The target was small ribosomal subunit protein bS16 from Chloroflexota.

Target sequence: MVRIRLRRTGLRHQPSYRIVVADIESPRDGKFLEIIGSYIPTTEPFSFEVKEDRVFEWMKNGALPSESVMKLFKSVGLLDRLERYKKGENLEVLLEEANKAYAERAAKIKA

Starting minibinder sequence: SSEEEEREIRRVVRELVGRIYENVRDYGLDEDEAEKNARYAIRYLFDFILKKNKSPALRRYREEIIEEAYRLLMEKVREEEQ

Predicted complex (target, then binder):
């Protein structure tokens, strides 16, 4: 069984996370299968991006996002796009929307 | 046929290498971190592919595919760090 979770990669006072797919038994700082995104909580707005086609693939195959990851997914609209995908919407259109939304978020980040 | 099998194997090797190399390119894995994690990740991802794709050729050459993907990945990683 695999999970989608945050893996810390930043310096002690500069938290930065990778969004990873990992086996449920893998330690938090241990091995992972893929890196599928990044998250920096301390920017305003927070920095976030994820490869939504990879998320959809892993979740379709039973991957379980952690509570923290689920909240992030909801806040960026990923869960809504996932439901649209399940209802038959075109994946490429949904990925374009997601990438546009992520680019807009990134452009708003204060220096 | 043998040609079809070889093409399928090459495609899967390229897919495995590409998926893991994205982690280096997009998220900054260094050579040491990649080396420690890559063989584990390649093996697990390939077994995930085999679960969904019952190809006899992929199953027959499992270890060779994993080793070739690892070799190519590390070659790309080392070239990038120069």
């Amino acid at each position: 069984m695999v999970r989608i979770r945050l893996r810390r990669t930043g310096l002690r006072h500069q938290p930065s996370y990778r969004i990873v797919v990992a086996d449920i038994e893998s330690p938090r700082d241990g091995k992972f299968l893929e890196i599928i995104g990044s998250y920096i909580p301390t920017t305003e707005p927070f920095s976030f991006e994820v490869k939504e086609d990879r998320v959809f693939e892993w979740m379709k195959n039973g991957a379980l996002p952690s509570e923290s990851v689920m909240k992030l997914f909801k806040s960026v609209g990923l869960l809504d796009r996932l439901e649209r995908y399940k209802k038959g919407e075109n994946l490429e259109v949904l990925l374009e929307e997601a990438n546009k939304a992520y680019a807009e978020r990134a452009a708003k980040i204060k220096a | 046929s043998s040609e079809e099998e070889e093409r399928e194997i090459r495609r899967v090797v390229r897919e495995l290498v590409g998926r893991i190399y994205e982690n280096v390119r997009d998220y900054g894995l260094d050579e040491d971190e990649a080396e420690k994690n890559a063989r584990y990740a390649i093996r697990y991802l390939f077994d995930f592919i085999l679960k969904k794709n019952k190809s006899p050729a992929l199953r027959r050459y499992r270890e060779e595919i994993i080793e070739e993907a690892y070799r190519l990945l590390m070659e790309k990683v080392r070239e990038e760090e120069q």

None of these binders was made or tested, so every structure and binding effect is a prediction.

## Mutant 1: positions 36 and 45

Here's my read on lysine 36 to arginine with leucine 45 to lysine: probably a loss in predicted affinity. Binder position 36 only grazed target Lys31 either way. Binder Leu45 had packed against target Trp58, whereas lysine formed a salt bridge with target Glu34 but sat near the like charge of target Arg54. Swapping hydrophobic packing for mixed electrostatics may have been a poor trade. The starting design remained the incumbent.

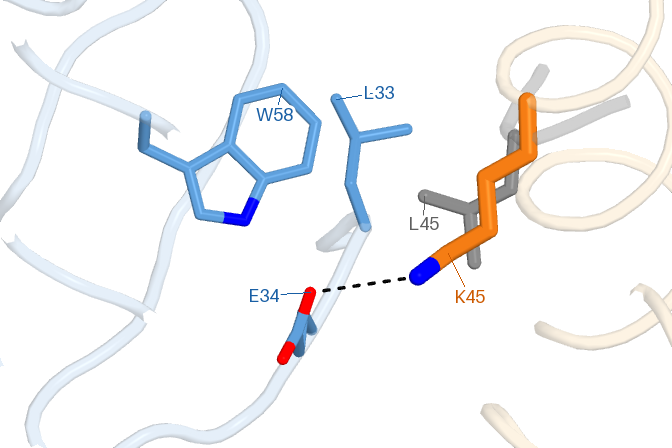
Leucine 45 to lysine, with the old side chain gray, the new one orange, and target Leu33, Glu34 and Trp58 blue. Dashes in these pictures mark polar contacts in a single prediction; some don't hold up in repeat predictions, and the text doesn't count them.

## Mutant 2: position 37

The edit modeled here was asparagine 37 to valine, and it appeared to impair binding. Valine still rested on target Phe32, but its nonpolar side chain could not replace the hydrogen bond from binder Asn37 to that residue's backbone. Other contacts slipped too, including binder Tyr27's hydrogen bond to target Glu49. Asparagine stayed.

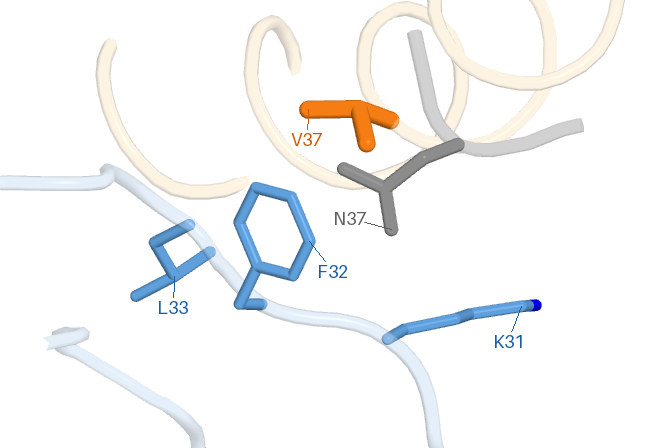
Asparagine 37 to valine, beside target Lys31, Phe32 and Leu33.

## Mutant 3: positions 26, 44 and 48

With aspartate 26 to glutamine, tyrosine 44 to phenylalanine and phenylalanine 48 to methionine, predicted engagement with the target likely faded. No reliable pose emerged, and the edits were dropped. In the incumbent, binder Asp26 formed a salt bridge with target Lys51, and binder Tyr44 hydrogen-bonded to target Asp23. Removing that charge and hydroxyl may have hurt, as might changing binder Phe48, which had rested on target Trp58 and Asn61.

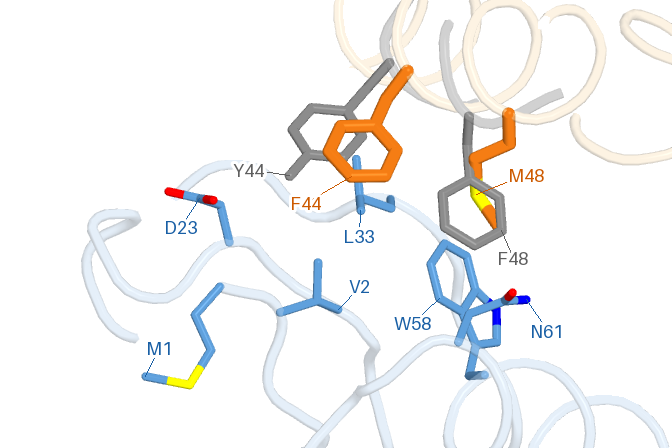
Tyrosine 44 to phenylalanine and phenylalanine 48 to methionine, near target Val2, Asp23, Leu33, Trp58 and Asn61.

## Mutant 4: position 45

I'd call leucine 45 to tryptophan a winner for predicted binding. Tryptophan kept the packing on target Trp58 and added a hydrogen bond to the backbone of target Leu33. Its indole ring offers both a broad nonpolar face and an NH donor, which plausibly outweighed losses elsewhere, such as binder Ala41's contact with target Leu33. This mutant became the incumbent.

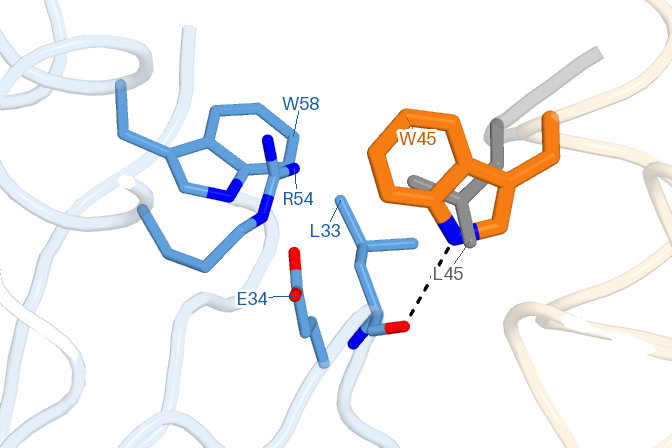
Leucine 45 to tryptophan, among target Leu33, Glu34, Arg54 and Trp58.

## Mutant 5: positions 26 and 45

My read on aspartate 26 to histidine with tryptophan 45 to asparagine was a probable drop in computed affinity. Binder Asn45 preserved the hydrogen bond to target Leu33 but lost the packing on target Trp58, while binder His26 gave up the salt bridge to target Lys51. Either loss could have mattered, and the incumbent held.

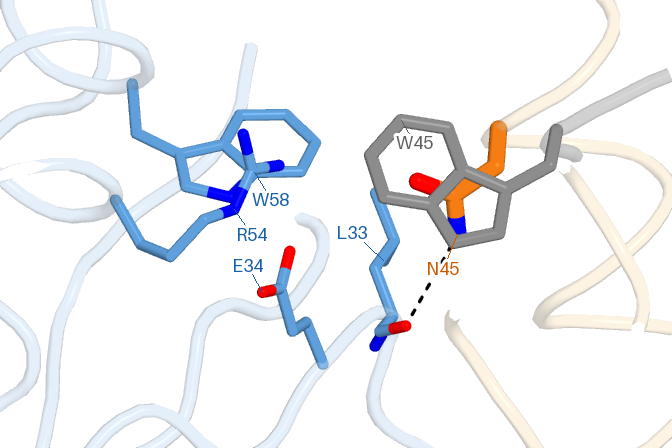
Tryptophan 45 to asparagine, with target Leu33, Glu34, Arg54 and Trp58.

## Mutant 6: position 29

When leucine 29 to aspartate was modeled, it appeared to impair binding severely. From the binder's loop, Leu29 had nestled against target Arg18, Phe32 and Ile35. The mutant could not be placed with confidence and was discarded. A short, charged side chain probably suited this largely greasy patch poorly, despite the arginine nearby.

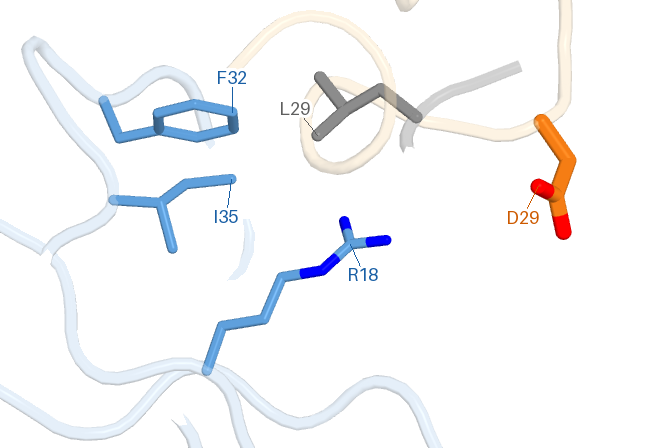
Leucine 29 to aspartate, laid onto the incumbent's pose beside target Arg18, Phe32 and Ile35.

## Mutant 7: positions 29 and 33

After leucine 29 to glutamate and glutamate 33 to aspartate, modeled engagement likely weakened. Neither new side chain held a consistent target contact, so the loop's packing disappeared along with binder Glu33's salt bridge to target Arg18. Aspartate kept the charge but, being a carbon shorter, may have lacked the reach. Neither edit was kept.

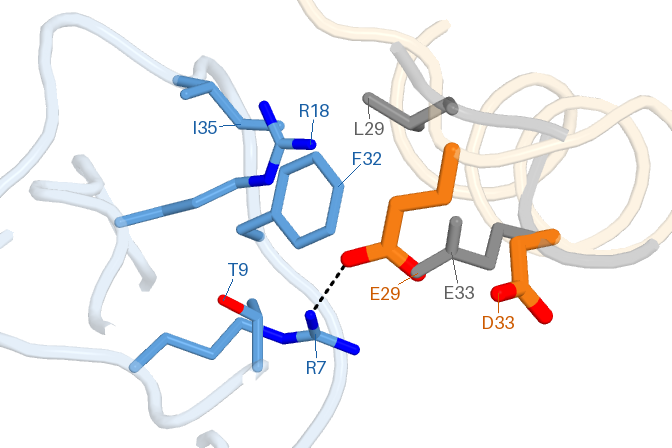
Leucine 29 to glutamate and glutamate 33 to aspartate, near target Arg7, Arg18, Phe32 and Ile35.

## Mutant 8: positions 22 and 40

I'd call glutamate 22 to aspartate with tyrosine 40 to tryptophan a heavy loser for predicted binding. Binder Glu22 had paired with target Lys51, and binder Tyr40 had lain across target Lys31, Phe32 and Leu33. A shorter acid or a bulkier ring might have spoiled the fit, but without a dependable pose the cause remained open. The incumbent stood.

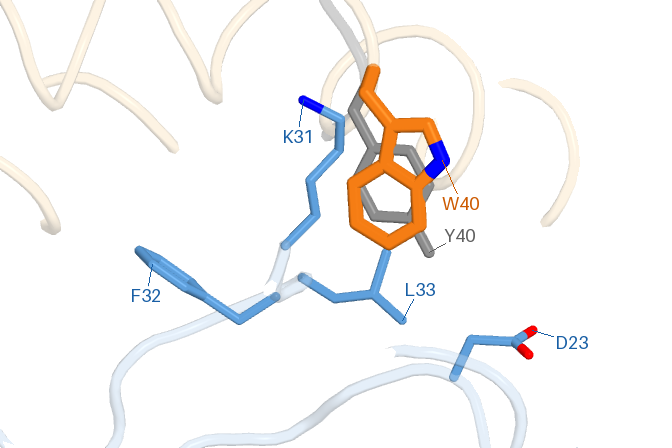
Tyrosine 40 to tryptophan, with target Asp23, Lys31, Phe32 and Leu33.

## Mutant 9: positions 29 and 44

Here's my read on leucine 29 to glutamate with tyrosine 44 to leucine: probably a large loss in predicted affinity. The pose was uncertain, and the pair was set aside. These edits put a charge at the binder's hydrophobic loop contact and removed a ring that had packed on target Leu33 and Trp58, so both were suspects.

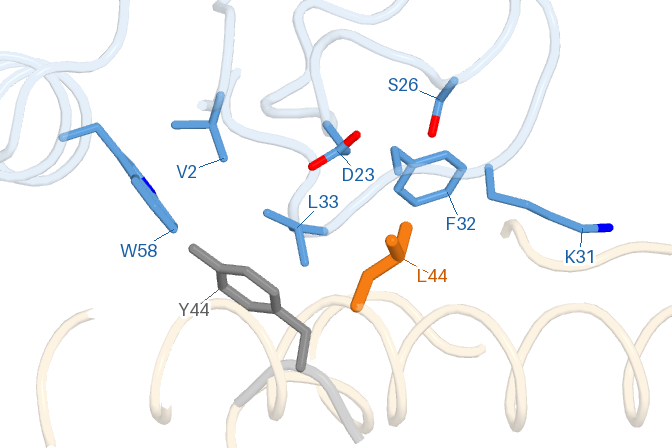
Tyrosine 44 to leucine, near target Val2, Asp23, Leu33 and Trp58.

## Mutant 10: positions 22, 29 and 40

Modeled together, glutamate 22 to arginine, leucine 29 to asparagine and tyrosine 40 to valine appeared to weaken binding greatly. No convincing complex formed, and the incumbent stayed. The edits reversed the charge facing target Lys51, made the loop contact polar and shrank the side chain covering target Lys31 through Leu33. Any of these could have contributed.

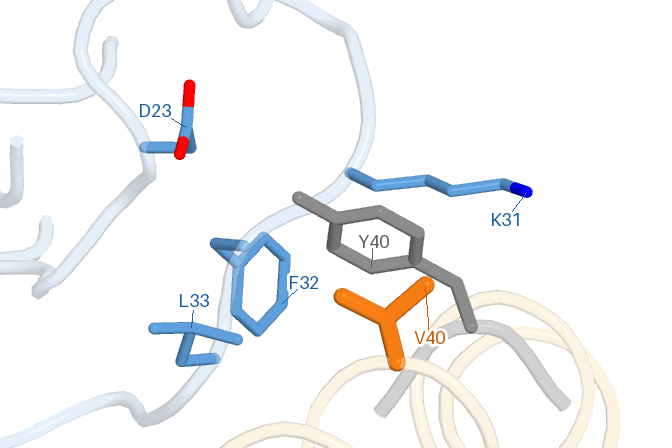
Tyrosine 40 to valine, beside target Asp23, Lys31, Phe32 and Leu33.

## Mutant 11: positions 36 and 48

With lysine 36 to alanine and phenylalanine 48 to methionine, predicted engagement likely intensified, making this the new incumbent. The contacts did not explain why. Before and after, binder position 36 merely brushed target Lys31, and binder position 48 had no stable partner. Removing a positive charge near that lysine might have helped, but neither edit was tried alone.

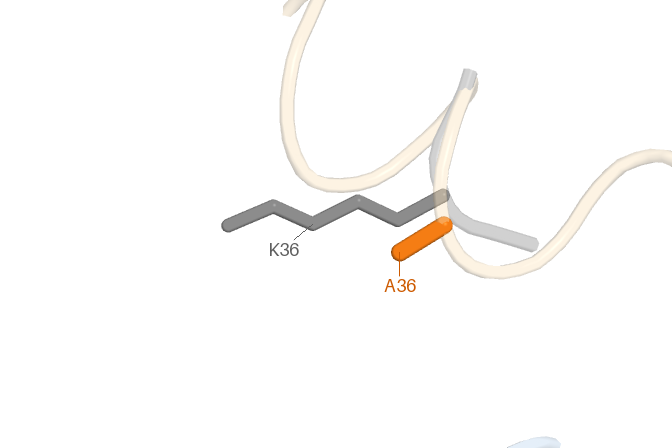
Lysine 36 to alanine, with no target residue close enough to be drawn.

## Mutant 12: position 37

I'd call asparagine 37 to alanine a loser by a wide margin for modeled binding. Like valine earlier, alanine retained contact with target Phe32 but lost the hydrogen bond to its backbone; packing on target Lys31 went too. A new backbone hydrogen bond between binder Ala36 and target Phe32 evidently did not compensate. Both substitutions pointed to the value of asparagine's amide, which was retained.

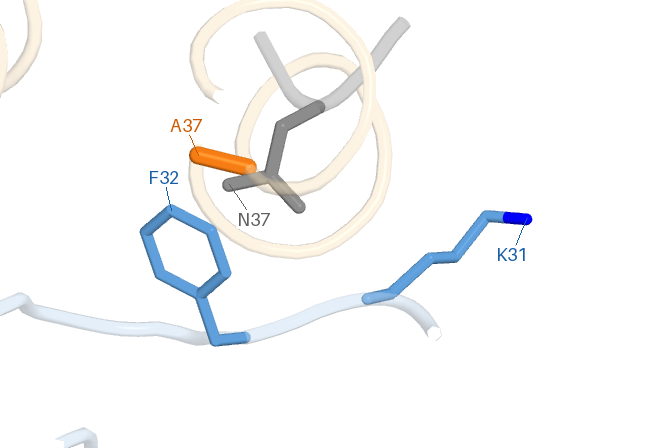
Asparagine 37 to alanine, next to target Lys31 and Phe32.

## Mutant 13: positions 34 and 40

My read on alanine 34 to valine with tyrosine 40 to arginine was a probable steep fall in computed affinity. The mutant had no trustworthy pose and was dropped. Binder Ala34 had made no lasting target contact, whereas binder Tyr40 had covered target Lys31, Phe32 and Leu33. That made arginine the likelier cause, though this pair could not establish it.

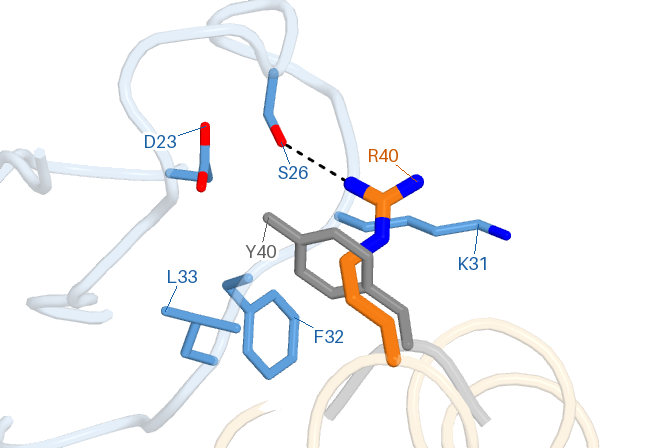
Tyrosine 40 to arginine, near target Asp23, Ser26, Lys31, Phe32 and Leu33.

## Mutant 14: positions 29 and 40

This mutant combined leucine 29 to isoleucine with tyrosine 40 to arginine, and modeled binding appeared to suffer badly. Its placement was unresolved, and the incumbent held. Isoleucine preserved the hydrophobic character of the binder residue that had touched target Arg18 and Ile35, so suspicion again fell on the loss of the tyrosine ring.

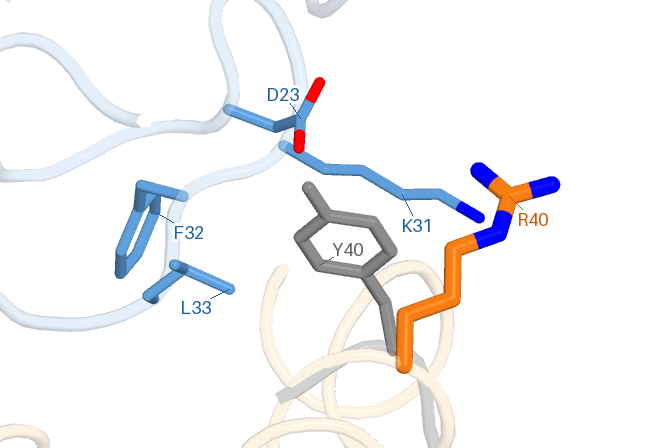
Tyrosine 40 to arginine, laid onto the incumbent's pose beside target Asp23, Lys31, Phe32 and Leu33.

## Mutant 15: position 40

With tyrosine 40 to arginine alone, predicted engagement likely faded sharply. This edit was enough by itself to leave the pose in doubt, and it was rejected. Arginine probably replaced the flat ring's packing poorly, and it may also have brought an unwelcome positive charge toward target Lys31.

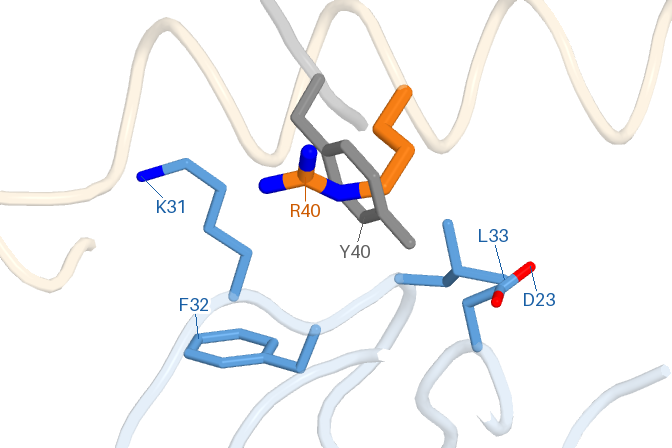
Tyrosine 40 to arginine, with target Asp23, Lys31, Phe32 and Leu33.

## Mutant 16: positions 40, 41 and 45

I'd call the combination of tyrosine 40 to phenylalanine, alanine 41 to valine and tryptophan 45 to tyrosine a big loser for predicted binding. Binder Phe40 kept the old ring's contacts, and binder Val41 packed on target Leu33. Binder Tyr45 hydrogen-bonded to target Glu34 but lost the backbone bond to target Leu33 and the packing on target Glu34 and Trp58. Those losses were a plausible cause, though not an isolated one, and none of the edits advanced.

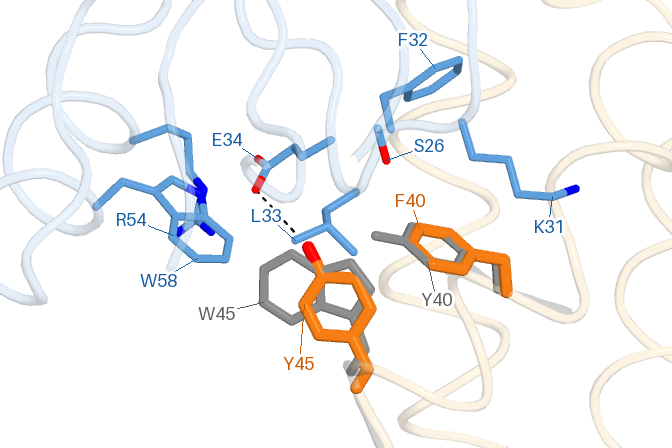
Tyrosine 40 to phenylalanine and tryptophan 45 to tyrosine, near target Lys31, Phe32, Leu33, Glu34 and Trp58.

## Mutant 17: positions 21 and 45

Here's my read on tyrosine 21 to phenylalanine with tryptophan 45 to leucine: probably a gain in predicted affinity. Binder position 21 had no regular target contact either way. The restored Leu45 gave up the hydrogen bond to target Leu33 but still packed on target Trp58, while binder Asn23 and Tyr44 gained contacts with target Glu34 and Val2, respectively. Since tryptophan had beaten leucine earlier, the gain may have depended on binder Phe21 or the intervening edits. This mutant became the incumbent.

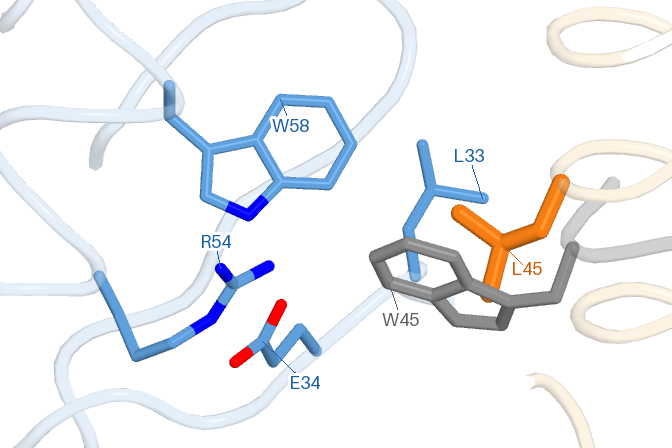
Tryptophan 45 to leucine, among target Leu33, Glu34, Arg54 and Trp58.

## Mutant 18: positions 40 and 45

The edits modeled here were tyrosine 40 to arginine and leucine 45 to tryptophan, and they appeared to impair binding greatly. In the incumbent, binder Tyr40 lay against target Lys31 and Leu33, and binder Leu45 against target Trp58. Like every mutant carrying Arg40, this one lacked a reliable pose. Tryptophan did not rescue it, so the incumbent remained.

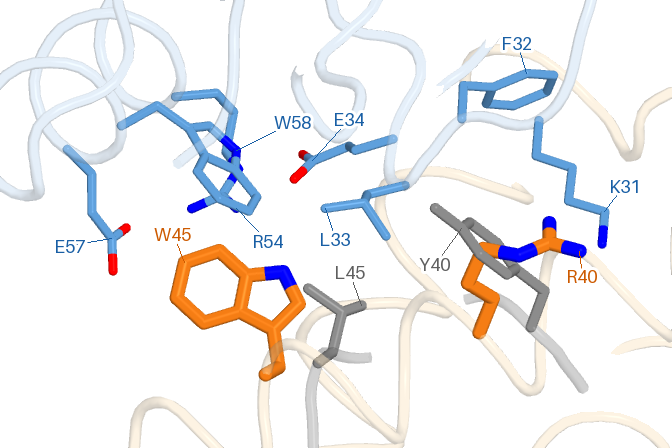
Tyrosine 40 to arginine and leucine 45 to tryptophan, near target Lys31, Phe32, Leu33, Glu34 and Trp58.

## Mutant 19: positions 15, 29 and 51

With glutamate 15 to alanine, leucine 29 to isoleucine and lysine 51 to arginine, the binder's predicted engagement likely strengthened. Binder Ile29 stayed against target Ile35 but no longer packed on target Arg18, and binder positions 15 and 51 had no persistent target contact before or after. The contacts left the gain unexplained, and all three edits were kept.

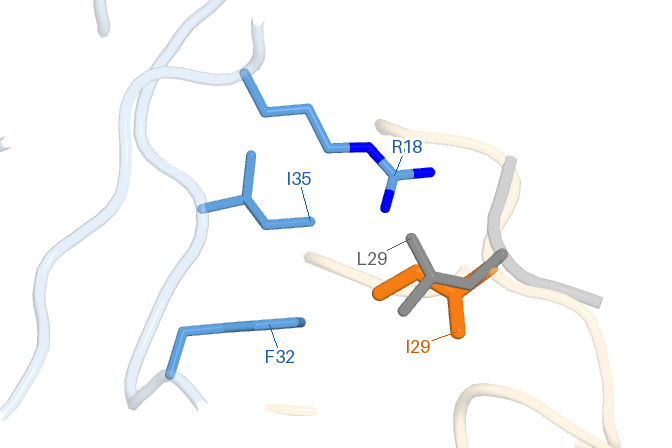
Leucine 29 to isoleucine, beside target Arg18, Phe32 and Ile35.

## What the predictions favored

Mutant 19 was the best design overall, with far better predicted binding than the start. It carried Ala15, Phe21, Ile29, Ala36, Met48 and Arg51, with position 45 back at leucine.

Final sequence: SSEEEEREIRRVVRALVGRIFENVRDYGIDEDEAEANARYAIRYLFDMILRKNKSPALRRYREEIIEEAYRLLMEKVREEEQ

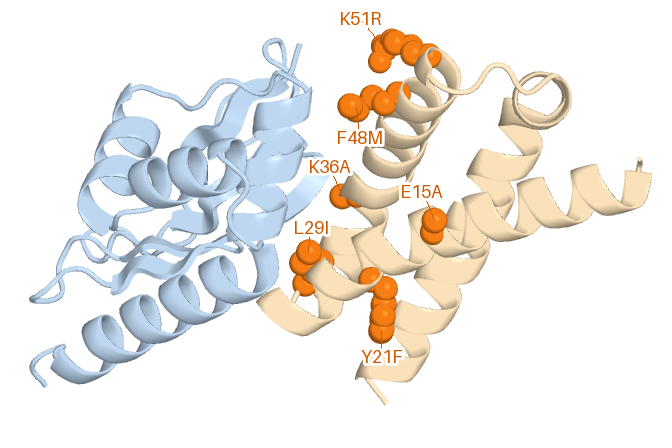
The whole final complex, with the target pale blue, the binder pale orange and the side chains that differ from the start as orange spheres.

The predictions favored a binder that covered the target's stretch from Lys31 to Ile35 and hydrogen-bonded to its backbone. Single edits gave the clearest evidence: a hydrophobic residue at binder position 29, asparagine at 37 and tyrosine at 40. Binder position 45 did best with leucine or tryptophan against target Trp58, which binder Met48 also touched in the final model.

Other preferences were less certain because they were only probed in combination. Binder Glu22 and Asp26 paired with target Lys51, binder Glu33 paired with target Arg18, and binder Tyr44 packed on target Val2 and Leu33 while hydrogen-bonding to target Asp23. Binder Asn23 and Tyr27 bonded to the backbone of target Ile35 and Gly37, respectively, but were never varied.

The binder changes most clearly disfavored were aspartate at 29, a small nonpolar residue at 37 and arginine at 40. Combinations that shortened or neutralized the interface acids, or lost position 45's packing on target Trp58, were also predicted to bind worse.